Client: My target is an AAA+ ATPase domain-containing protein from Bacillota.

Target sequence: MKRHLLICGERGVGKSTLIRRLLEHSTREVGGFVTKRLPVADENGFFSIYLYPASQKEDERHNEAANLVGTCDSRSSIRHPEVFDGLGAQLIKSAPSGGIILMDELGFLENDARAFQSAVLCALDGDTPVLAAVKPKDTPFLRAVRGHENAELVFIDEQNRDALLEKLLPHILRGNEA

Starting minibinder: GPSILARYEHADGPEFREDLQRVYESAERAGGSPEEERLMALIQGVLVFDDDDYLPLITEEELERYANQ

What is the site like?

Consultant: The target offers hydrophobic strand residues F47 and I49, a loop around S74, and a basic patch of R11, R37, K135 and K137. The binder's helix 2 meets F47 and the loop, while its acidic D50 to D53 stretch faces the patch. All structures and outcomes here are computed, so experiments might disagree.

Client: Relative to the start, is the A41->H variant a tighter or looser binder?

Consultant: Much looser, by prediction. In helix 2, binder A41 rests against target F47 and D73. Histidine leaves no reliable bound arrangement, probably because its ring cannot fit where a methyl group sits.

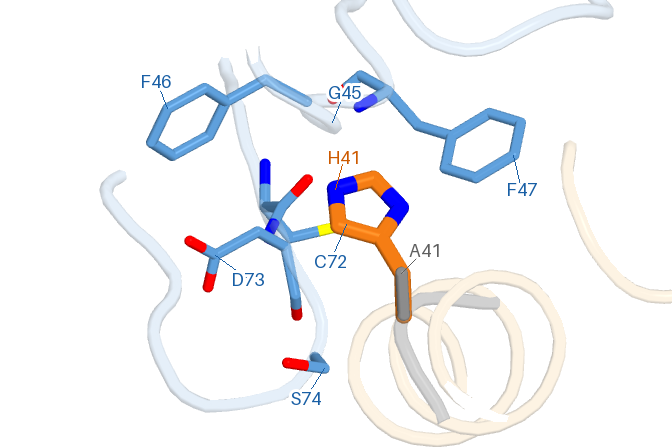
A41->H overlaid on the earlier pose near target F47 and D73, with the old side chain gray, the new orange and target residues blue. Throughout, dashed lines are the polar contacts of just the one model drawn; the description keeps to bonds found in a majority of the models.

Client: Can M40->H be regarded as beneficial for engaging the target?

Consultant: No, it is predicted to be highly detrimental. Binder M40, also in helix 2, lies against target S74, and the variant cannot be placed with confidence. A rigid, polar ring may follow that loop less well than flexible methionine.

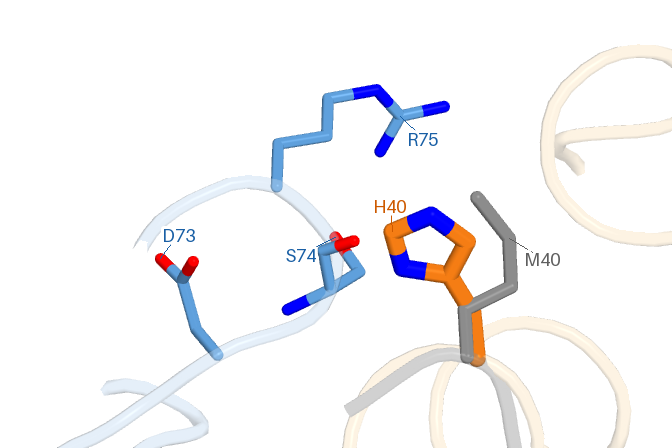
M40->H overlaid on the earlier pose beside target D73, S74 and R75.

Client: How does the variant with E37->R and D53->S stack up against the running best?

Consultant: Far behind in predicted binding. Binder E37 in helix 2 hydrogen-bonds to target S74 and pairs with R75; binder D53 in helix 3 pairs with target R37 and K135. The variant has no dependable placement. Reversing one charge and removing another plausibly suits these basic partners poorly, though neither edit is isolated.

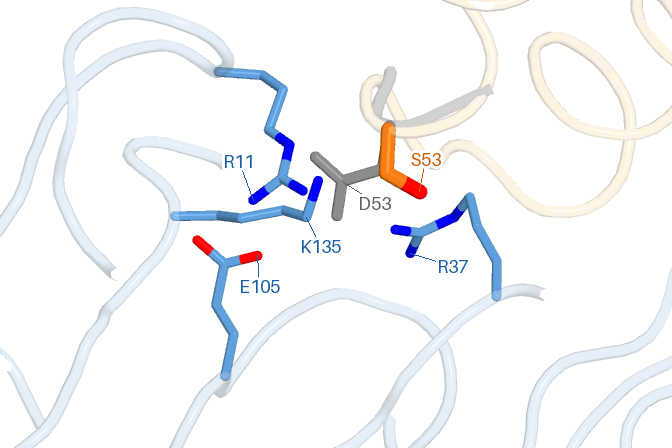
D53->S overlaid on the earlier pose among target R11, R37, E105 and K135.

Client: Describe the change in predicted affinity from P56->E.

Consultant: It rises, and the edit joins the running best. Binder P56 in helix 3 has no lasting target contact, whereas glutamate grazes target R11, G12 and R37. Negative charge near the arginines may help, as may replacing proline in a helix.

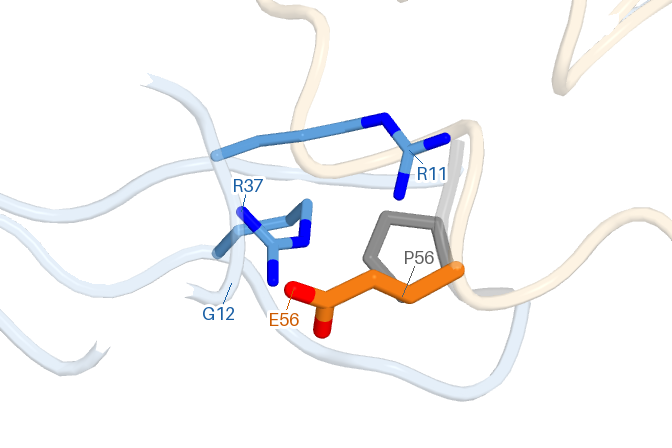
P56->E near target R11, G12 and R37.

Client: Would swapping the running best for the L57->D variant improve our hit?

Consultant: No, a large predicted setback. Binder L57 in helix 3 leans on target P39. Aspartate instead forms a salt bridge with target R37, while binder D53 loses its own, and binder E37 stops nestling against target S74. In this background, the new bridge apparently fails to repay the losses.

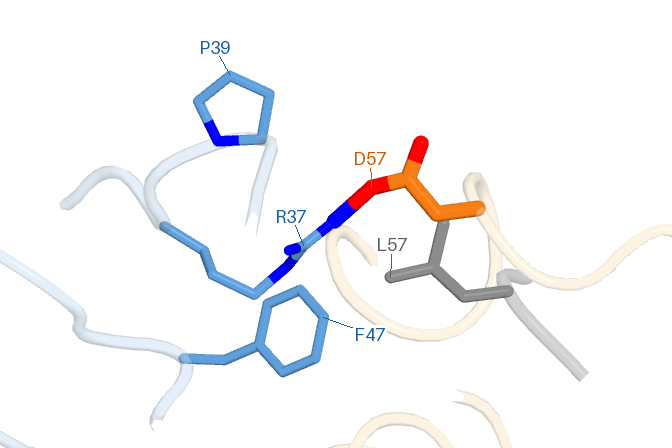
L57->D with target R37, P39 and F47.

Client: Does D50->Q reduce affinity?

Consultant: Yes, modelled affinity drops sharply. From the loop before helix 3, binder D50 touches target F108 and pairs with K137. Neutral glutamine cannot keep that salt bridge, which may be why this variant finds no convincing fit.

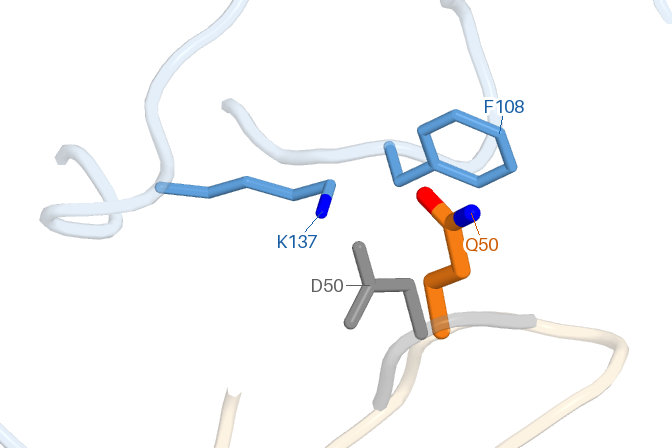
D50->Q overlaid on the earlier pose by target F108 and K137.

Client: Is the D52->F variant tighter or looser than the running best?

Consultant: Far looser, as modelled. Binder D52 in helix 3 lies against target R11 and bridges to K135, near the target's like-charged E10. With phenylalanine the placement becomes uncertain, suggesting that a bulky hydrophobic ring is unwelcome among these charges.

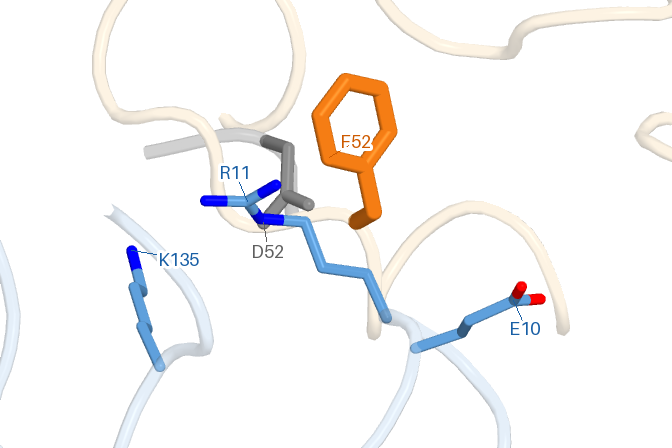
D52->F among target E10, R11 and K135.

Client: Can Y54->W be considered beneficial?

Consultant: Yes, it benefits predicted binding and is kept. At this helix 3 position, both rings contact target R37, F47 and I49. The partners are unchanged, but the larger indole may cover them more fully.

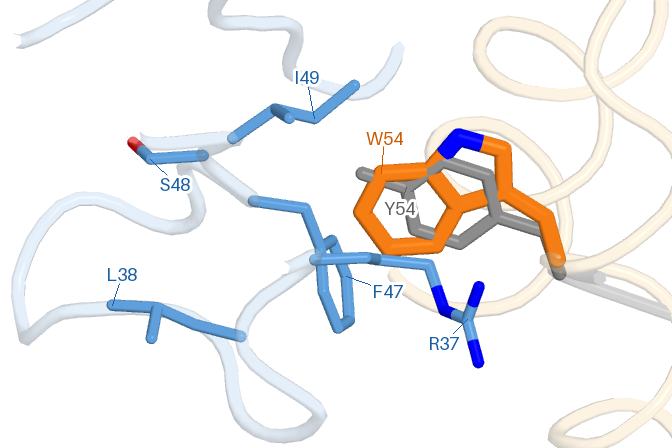
Y54->W against target R37, F47 and I49.

Client: How does the H10->Y variant compare with the running best?

Consultant: Roughly level in the predictions, so it is not adopted. Binder H10, in a loop, hydrogen-bonds to target E10, while tyrosine makes no persistent contact. That bond seems to contribute little.

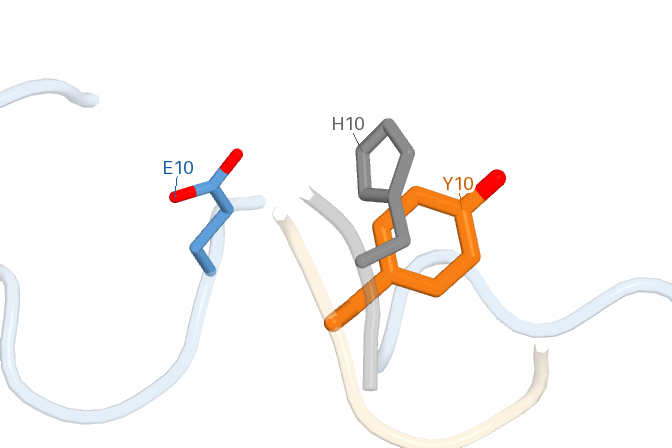
H10->Y near target E10.

Client: What happens to predicted affinity with D52->Q?

Consultant: It holds steady, and binder D52 stays. Glutamine still touches target R11, giving up both the attraction to target K135 and the repulsion from E10. These may cancel, which suggests phenylalanine's problem is bulk or hydrophobicity more than lost charge.

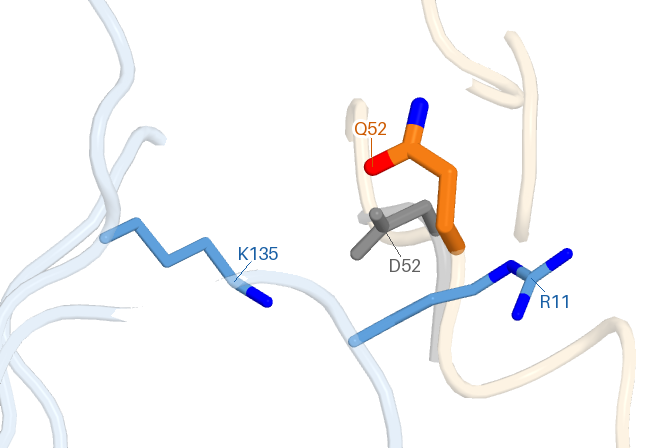
D52->Q beside target R11 and K135.

Client: Would moving to the L42->G variant be an improvement?

Consultant: No, a major setback is predicted. Binder L42 in helix 2 presses against target F47, and glycine loses that contact. The binder's D53 also lets go of target R37, and its L57 of target P39. Glycine probably both uncovers hydrophobic surface and loosens the helix.

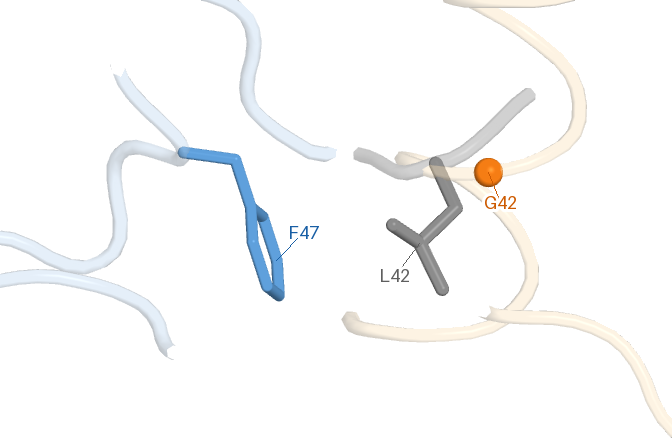
L42->G next to target F47.

Client: Do L42->F and D50->E together reduce affinity?

Consultant: Yes, computed affinity decreases. Binder F42 still meets target F47, and binder E50 keeps target F108 and the K137 bridge. However, binder E37 and Q44 lose packing against target S74 and C72, respectively. The larger side chains may nudge helix 2, but the blame cannot be divided.

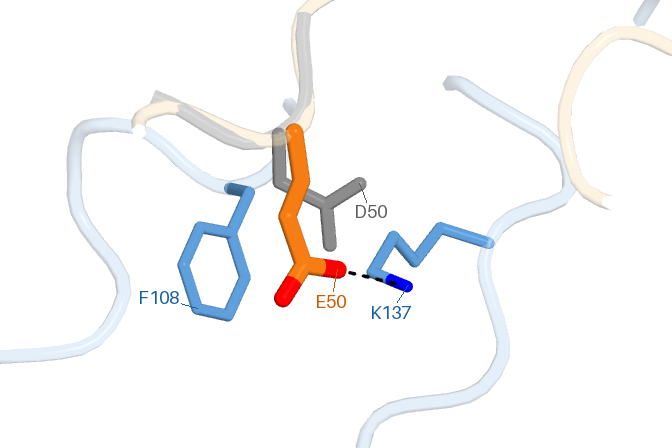
D50->E with target F108 and K137.

Client: Is the variant with L5->Y and L55->K tighter or looser?

Consultant: Much looser, the predictions say. Binder L55 in helix 3 sits against target R11, which binder loop residue L5 just brushes. Neither replacement holds a contact, and binder D51 loses its bridge to target K135. Lysine may be repelled by the basic patch, though tyrosine could also contribute.

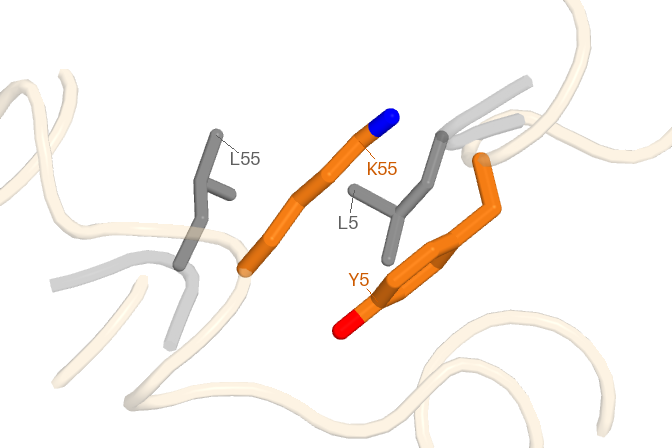
L5->Y and L55->K, with the old binder overlaid on the new pose.

Client: Can V48->T be regarded as beneficial?

Consultant: No, it is inconsequential for predicted binding and is left out. Binder V48 in helix 2 touches target S77. Similarly shaped threonine keeps that contact and adds a hydrogen bond, perhaps only repaying the cost of taking its hydroxyl out of water.

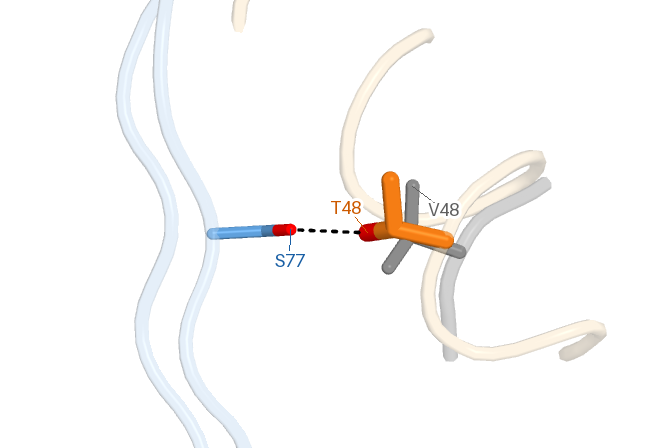
V48->T beside target S77.

Client: How does the variant combining D50->Q and L57->D stack up?

Consultant: Ahead of the running best in predicted binding, so both edits are kept. Binder Q50 still contacts target F108 and K137, without the salt bridge. Binder D57 trades target P39 for a bridge to R37, again replacing binder D53 there, and binder E56 now pairs with target R11.

Each edit alone fares far worse, but those variants lack binder W54, so either the pairing or the tryptophan could matter. Together the edits preserve net charge while moving an acid into helix 3, which may suit the arginines. The contacts do not fully explain the reversal.

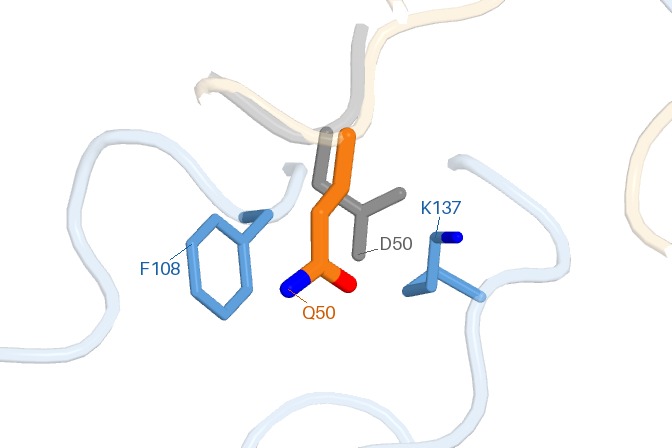
D50->Q beside target F108 and K137.

Client: Which design is best overall?

Consultant: The one carrying D50->Q, Y54->W, P56->E and L57->D, predicted to bind far better than the start.

Final sequence: GPSILARYEHADGPEFREDLQRVYESAERAGGSPEEERLMALIQGVLVFQDDDWLEDITEEELERYANQ

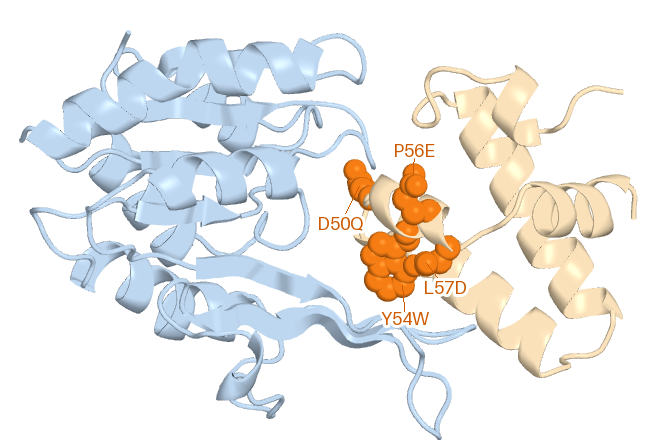
The whole final complex, with the target pale blue, the binder pale orange and side chains that differ from the start as orange spheres.

Client: What does this target want from a binder?

Consultant: The predictions favor hydrophobic cover for target F47, from a small binder A41, leucine at 42 and tryptophan at 54. Binder F49, never edited, nestles among target I49, C72 and L109, while binder M40 and E37 hold the target's S74 loop.

Toward the basic patch, they favor acids at binder positions 51, 53, 56 and 57, with leucine at 55. Glutamine at 50 and aspartate at 57 are favored only as a pair, in a design with W54. Binder positions 10, 48 and 52 tolerate tyrosine, threonine and glutamine, respectively. The predictions argue against histidine at 40 or 41, glycine at 42, phenylalanine at 52 and, less certainly, positive charges facing the target's arginines.